# Mutating a minibinder against a HigA antidote protein

The target is a bacterial addiction module antidote protein of the HigA family, or possibly one domain of it: MREVPYPHPGEILLEEYLKPLGLTQYRLAKAIGVPAPRIGEIVAERRSITADTGLRLSRFFGQSPEFWTGLQASYDREMTRDLMADTLAAIVPWSELSKVTPAAKAAAPRAATSGKRSSRS

The starting design is a 77-residue minibinder: SELERLERLAREIFNEAARKAREEVGPDAGHDPFGEHLYINFQKLSEEREVESDDWITVWSFVEKYLKELQAAEDAD

Backbone model:
Amino acid sequence: MREVPYPHPGEILLEEYLKPLGLTQYRLAKAIGVPAPRIGEIVAERRSITADTGLRLSRFFGQSPEFWTGLQASYDREMTRDLMADTLAAIVPWSELSKVTPAAKAAAPRAATSGKRSSRS
Amino acid sequence: SELERLERLAREIFNEAARKAREEVGPDAGHDPFGEHLYINFQKLSEEREVESDDWITVWSFVEKYLKELQAAEDAD
Repeated sequence: MREVPYPHPGEILLEEYLKPLGLTQYRLAKAIGVPAPRIGEIVAERRSITADTGLRLSRFFGQSPEFWTGLQASYDREMTRDLMADTLAAIVPWSELSKVTPAAKAAAPRAATSGKRSSRS
Repeated sequence: SELERLERLAREIFNEAARKAREEVGPDAGHDPFGEHLYINFQKLSEEREVESDDWITVWSFVEKYLKELQAAEDAD
């Protein structure tokens, strides 16, 4: 049993739209002019909703243009946050980093010097 | 070529999926029930034959072409 704290947009498409409306993947694909397998892969959570498909879905269901791509972006963000939690925890926020050196003082000396170039990548 | 391989694969899948779709919906069912059952059988056969995910849309494009040709022929009669 999979536990997902943030639903894939394909789950929303299936459970909130296709099933309640009695609308099959084939009929949806035909109505919005995309290949039927694209809808199938989205519902199976193997394909992201692109801007092209999202606009077609939003037009068909009467939603704002960004509805489906917004759901996709939220899913992608939450998945990535989980994957890189340790990496994010290691980043020191500016609010903490700046406590060691006043921002105006650190900025002024660095902004005034451009005479030496680091030539190595 | 790779496209020729996918086209041959699509013809094989279409022939079997169309036969199954007609059996499932009956001889008098119209285009939409037939097309829907064709797609369901396309999915099953593509999984059974382990068609790569990147190829499903290309294979379906041929299958859909054959479906449209079949339906056009039926409408002309």

The site on the target has two neighboring stretches. One runs from T24 through the helical residues Q25, Y26, R27 and K30. The other leads from P35 into a helix bearing A36, P37, R38, G40 and E41, with R47 in a nearby loop.

From the binder's second helix, D32 forms a salt bridge with target K30, E36 hydrogen-bonds to target T24, and Y39 and F42 meet target P37. From its third helix, I57 rests on target P35, and W60 covers target Y26, P35, A36 and P37.

All structures and binding effects here are computed, with no experimental measurements behind them. Each round mutates the best design so far, called the reference, and is judged against it.

## Round 1: Y39→L

What does leucine do at binder position 39? Predicted affinity falls sharply. The tyrosine lies against target Y26, A36 and P37 and hydrogen-bonds to the A36 backbone, whereas the leucine variant cannot be placed reliably. Leucine probably lacks the reach and flat face to cover this patch.

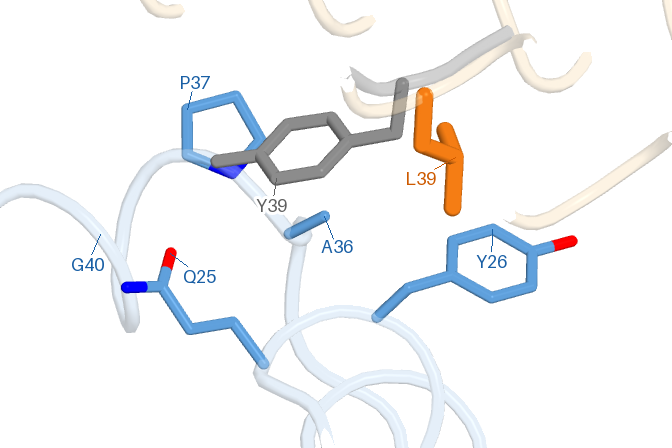
Y39→L laid onto the reference pose, with the old side chain gray, the new one orange, and target Q25, Y26, A36, P37 and G40 blue. Dashes in these pictures mark polar contacts in a single prediction; only those that persist from model to model count as bonds in the text.

## Round 2: D32→T

How does threonine fare in place of the binder's D32? It underperforms badly in silico. Aspartate pairs with the positive charge of target K30, and with neutral threonine no dependable binding geometry emerges. That suggests the salt bridge helps anchor the second helix.

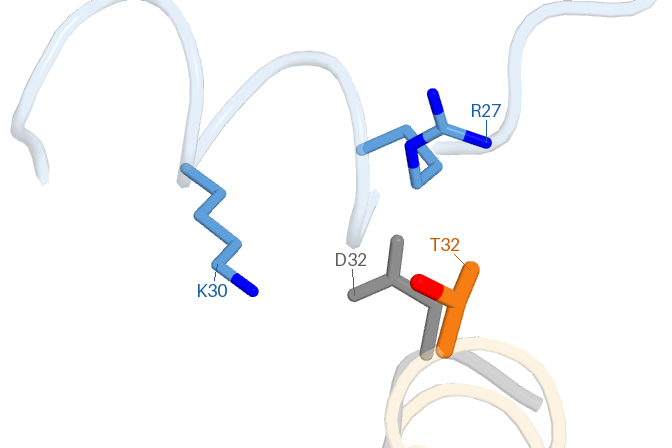
D32→T laid onto the reference pose, beside target R27 and K30.

## Round 3: G35→L and D54→E

What happens when binder positions 35 and 54 change together? The pair is strongly disfavored by the calculation, and the bound arrangement becomes uncertain. G35, in the second helix, only grazes target Y26, while D54, in the third, has no lasting contact. Leucine may crowd the target's ring, but this round cannot separate the mutations.

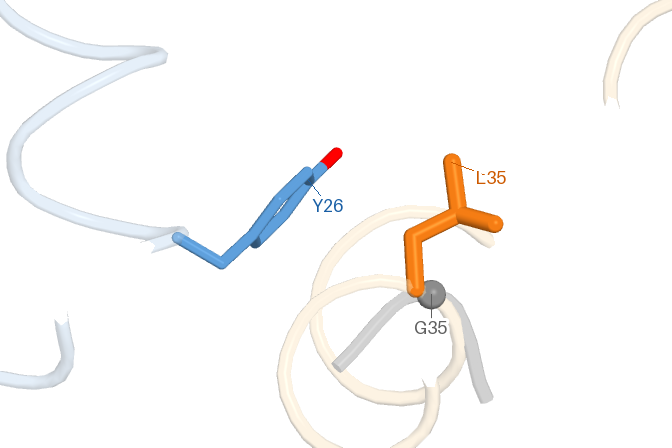
The G35→L mutation next to target Y26.

## Round 4: Y39→F

What comes of removing the hydroxyl from binder Y39? Predicted affinity rises, and this variant becomes the reference. Phenylalanine gives up the backbone hydrogen bond but still lies against target Y26, A36 and P37. Elsewhere, binder E36 gains contact with target R27, and binder I57 with target R38. The ring seems to be what matters, and the hydroxyl's bond may not repay the cost of taking it out of water.

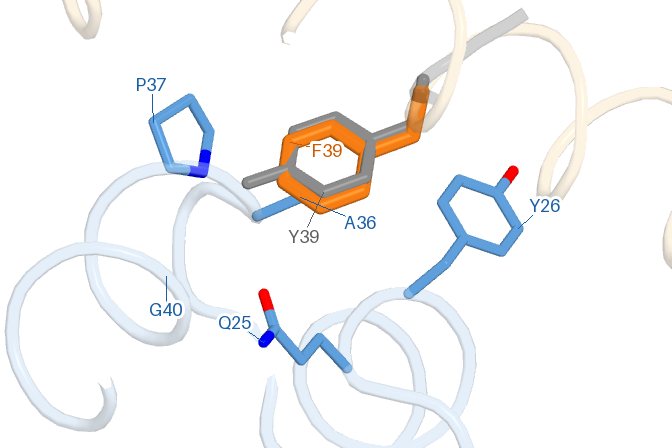
Y39→F among target Q25, Y26, A36, P37 and G40.

## Round 5: F39→H

How does histidine compare at the same position? It makes a much poorer predicted binder. The new ring keeps contact with target A36 but loses Y26 and P37. Being smaller and more polar, histidine is probably a weak match for this largely nonpolar surface.

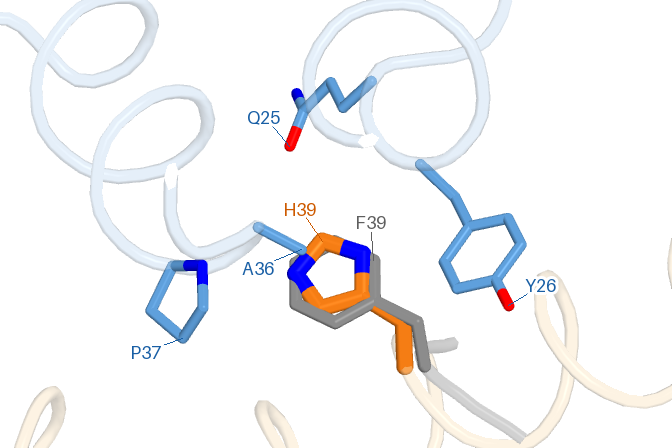
F39→H with target Q25, Y26, A36 and P37.

## Round 6: E36→D

What if the binder's E36 is shortened by one carbon? Aspartate outperforms glutamate in silico and is carried forward. In the reference, glutamate leans on target Y26 and R27 and forms a salt bridge with the latter. Aspartate keeps that bridge and trades Y26 for target T24, restoring a hydrogen bond seen in the starting design. Binder L67 also comes to rest on target Y26. The shorter acid appears able to serve threonine and arginine at once.

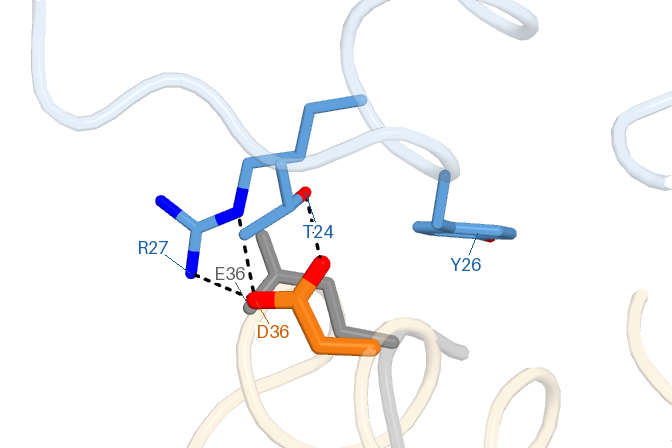
E36→D beside target T24, Y26 and R27.

## Round 7: F42→Y

Does adding a hydroxyl to binder F42 matter? Predicted affinity is about the same, so the reference keeps phenylalanine. Either ring reaches from the second helix to target P37, and the hydroxyl finds no new partner on the target.

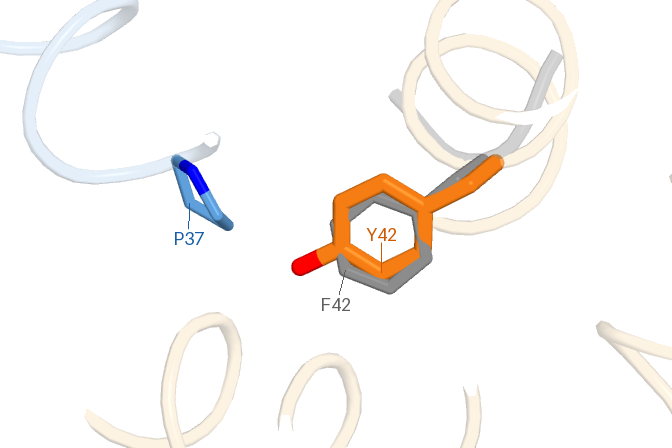
F42→Y next to target P37.

## Round 8: D36→G

What is the effect of glycine at binder position 36? It is expected to reduce affinity greatly. Glycine has no side chain to bond with target T24 or pair with R27, and the model finds no convincing complex. Its flexibility may also weaken the helix.

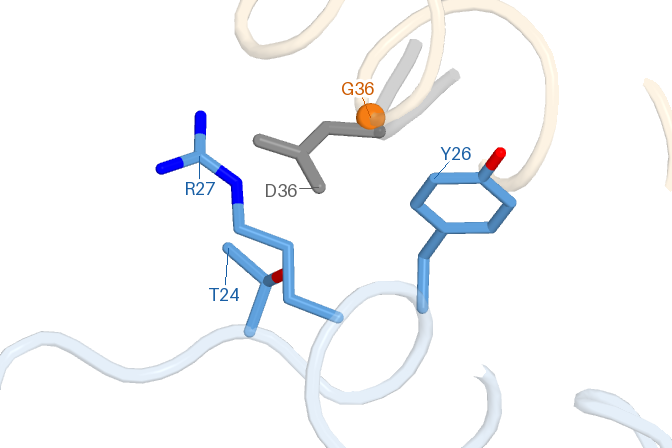
D36→G laid onto the reference pose, with target T24, Y26 and R27.

## Round 9: L67→W

How does tryptophan do in place of L67, in the binder's third helix? It underperforms by a wide margin in silico. Both residues touch target Y26, but the binder shifts. Its I57 moves from target P35 to E41, and its E64 meets target P35 and P37. Meanwhile binder F42 loses target P37, and binder W60 loses target Y26. The bulky ring plausibly pushes the interface out of register.

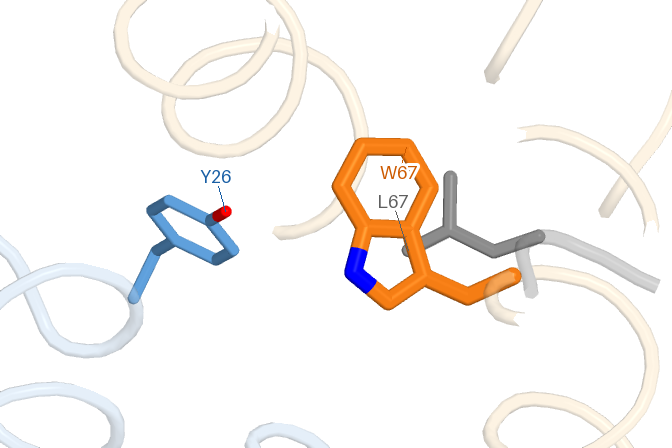
L67→W near target Y26, with the old binder laid onto the new pose.

## Round 10: D36→W

And tryptophan at binder position 36? The calculation heavily disfavors it and yields no trustworthy placement. Aspartate's links to target T24 and R27 rely on a compact, charged group, and a large neutral ring probably neither fits there nor replaces them.

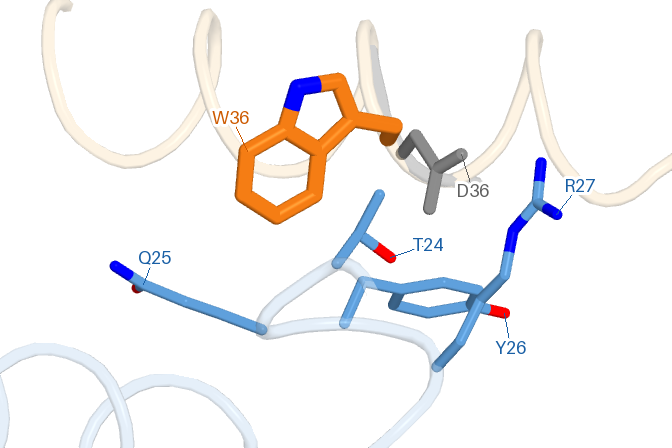
D36→W laid onto the reference pose, among target T24, Q25, Y26 and R27.

## Round 11: F39→L

How does leucine fare at binder position 39 now that D36 is present? Predicted affinity again falls steeply. Phenylalanine spans target Y26, A36 and P37, while leucine leaves the binding mode unresolved. Hydrophobic character alone is apparently not enough without the broad six-membered ring.

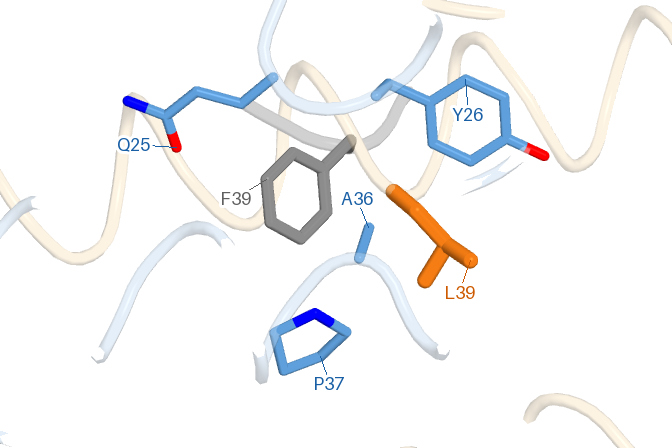
F39→L with target Q25, Y26, A36 and P37.

## Round 12: I57→N

What does asparagine bring to binder position 57? The variant is a poorer predicted binder. Isoleucine sits against target P35, whereas asparagine only brushes P35, P37, R38 and R47. It seems to give up packing without offering the nearby arginines a charge in return.

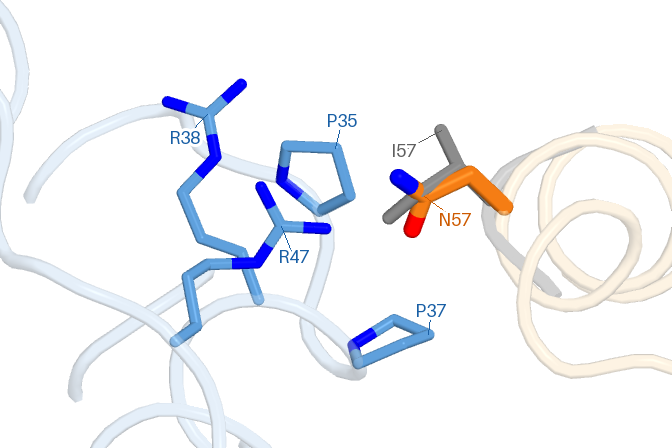
I57→N among target P35, P37, R38 and R47.

## Round 13: G35→I

What happens when isoleucine replaces the binder's G35, with no other mutation? A large drop in affinity is predicted. Glycine skims target Y26, and the isoleucine variant has no well-defined bound position. A branched side chain likely takes space that the target's ring needs.

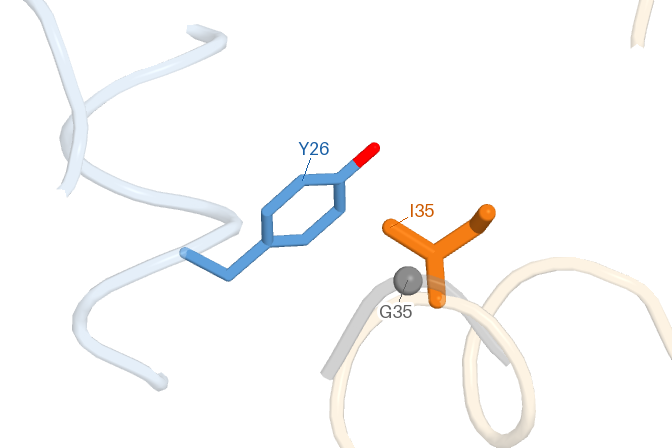
G35→I laid onto the reference pose, beside target Y26.

## Round 14: D36→S

How does small, polar serine compare with the binder's D36? It is strongly disfavored by the calculation, which cannot settle on a complex. Serine could in principle hydrogen-bond to target T24, but it cannot form a salt bridge with R27. This points to the charge as an important part of aspartate's role.

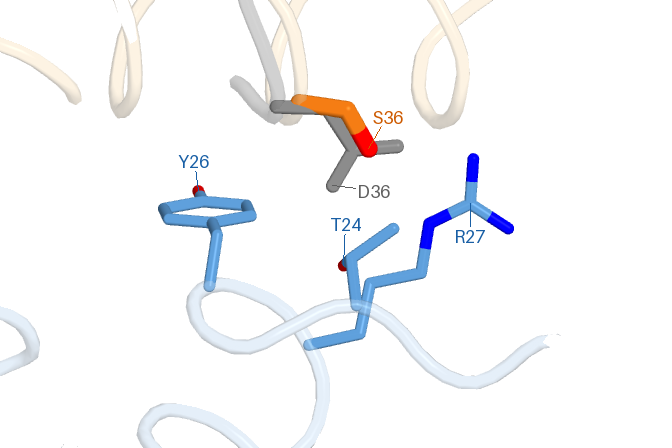
D36→S laid onto the reference pose, near target T24, Y26 and R27.

## Round 15: D36→L

What about leucine at that position? The result is a far poorer predicted binder, with no reliable fit to the target. Leucine branches much as aspartate does, but offers no polar group to target T24 or R27. Shape alone does not seem to suffice.

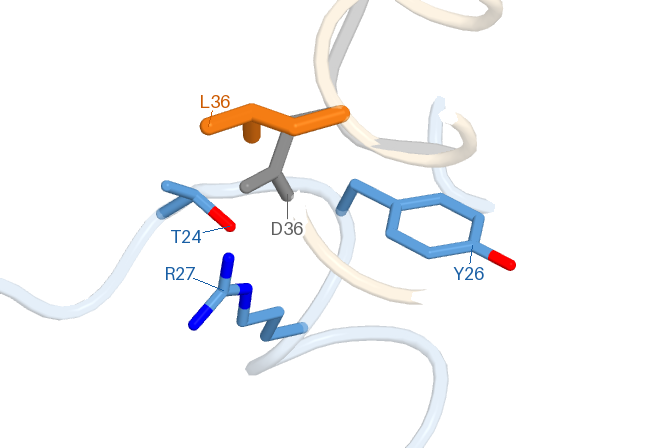
D36→L laid onto the reference pose, alongside target T24, Y26 and R27.

## Round 16: G35→F

What does an aromatic ring do at binder position 35? Predicted affinity plunges. Glycine's light touch on target Y26 gives way to an uncertain arrangement, with no dependable stacking of the rings. As with leucine and isoleucine, lack of room is the likely cause.

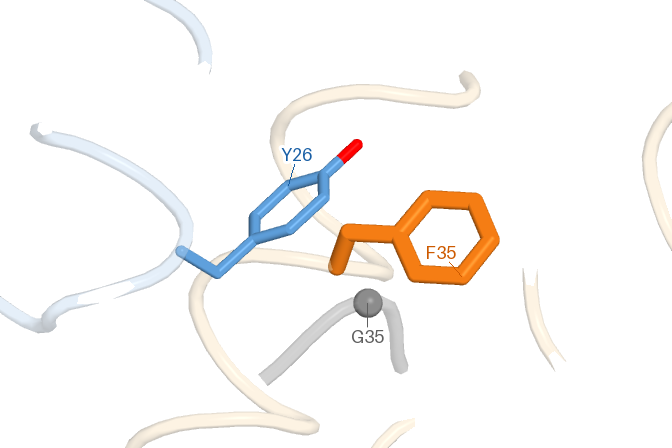
G35→F next to target Y26.

## Round 17: W56→L and I57→E

How do these neighboring mutations in the binder's third helix fare together? They are expected to enhance affinity, and both enter the reference.

Binder W56 makes only glancing contact with target P37, while L56 rests against target E41. Binder E57 keeps isoleucine's contact with target P35, lies along R38, and forms salt bridges with R38 and R47. In addition, binder S53 hydrogen-bonds to target E41, and binder F39 reaches target Q25. Glutamate plausibly supplies both the packing and the charge that asparagine lacks, though neither mutation is tested alone and the credit belongs to the pair.

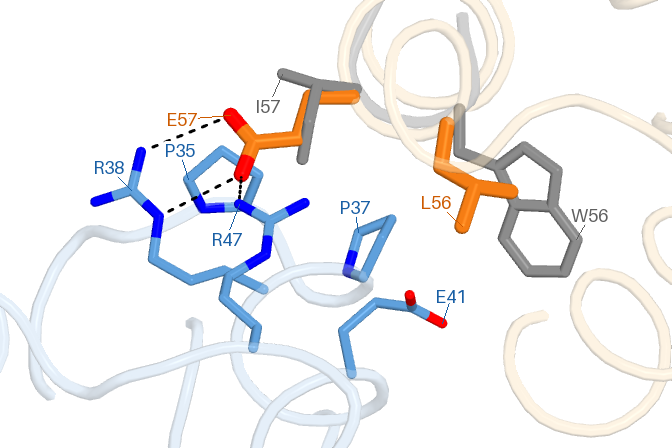
W56→L and I57→E with target P35, P37, R38, E41 and R47.

## Round 18: P33→E

What follows from glutamate at position 33, in the binder's second helix? The calculation shows no clear preference, and proline stays. Both residues sit at the fringe of target R27, and glutamate forms no salt bridge. Merely being near an opposite charge seems to add little.

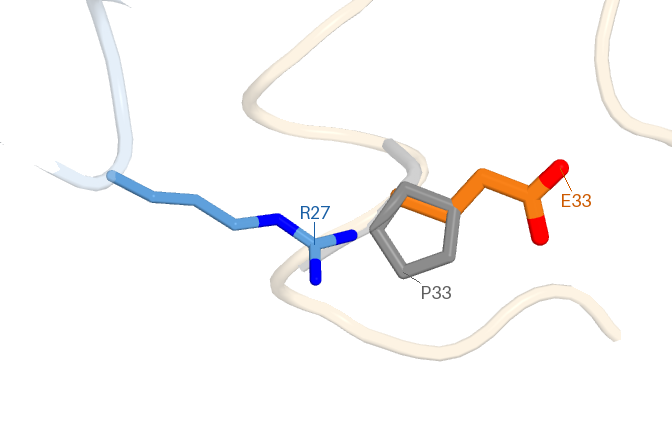
P33→E near target R27.

## Round 19: L38→V

Does valine make a difference at position 38 of the same helix? The variant performs about level with the reference in silico and is not kept. Neither residue has a persistent target contact. The hydrogen bond from binder S53 to target E41 disappears, for reasons the contacts do not reveal.

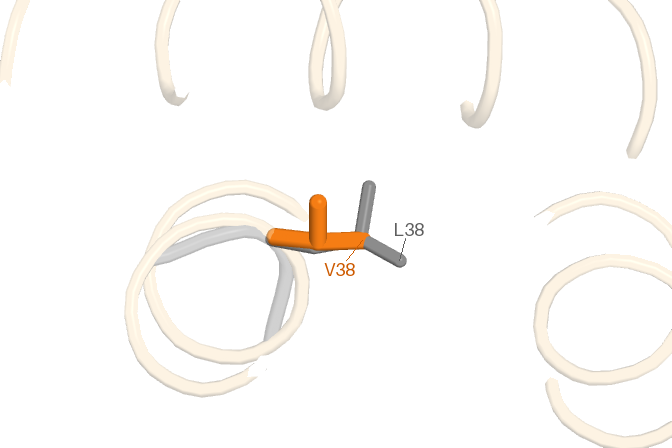
L38→V, with no target residue close enough to be drawn.

## The design with E36→D, Y39→F, W56→L and I57→E

The best design in the series is: SELERLERLAREIFNEAARKAREEVGPDAGHDPFGDHLFINFQKLSEEREVESDDLETVWSFVEKYLKELQAAEDAD

It is a far better predicted binder than the starting design, and its interface is modelled with confidence.

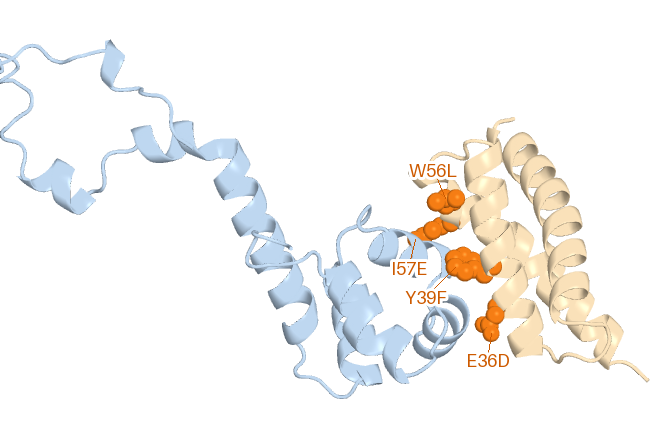
The whole final complex, with the target pale blue, the binder pale orange, and the side chains that differ from the start as orange spheres.

## What this target wants from a binder

The predictions favor aromatic cover for the patch formed by target Y26, P35, A36 and P37. At binder position 39, phenylalanine ranks above tyrosine, with leucine and histidine far behind. Position 42 accepts phenylalanine or tyrosine. Binder W60 spans the patch too, although no mutation tests it.

Around that patch, the calculations favor acids that reach the target's basic residues. Binder D32 pairs with target K30, and binder D36 joins target R27 and T24, where aspartate beats glutamate. Binder E57 engages target R38 and R47, and is favored in combination with L56. Binder Q43 and S53 add modelled hydrogen bonds to target Q25 and E41 respectively, though the latter can be lost with little predicted cost.

The predictions argue against neutral replacements for the binder's acids at 32 and 36, and against asparagine at 57. They also disfavor extra bulk near target Y26, preferring glycine at binder position 35 and leucine over tryptophan at 67.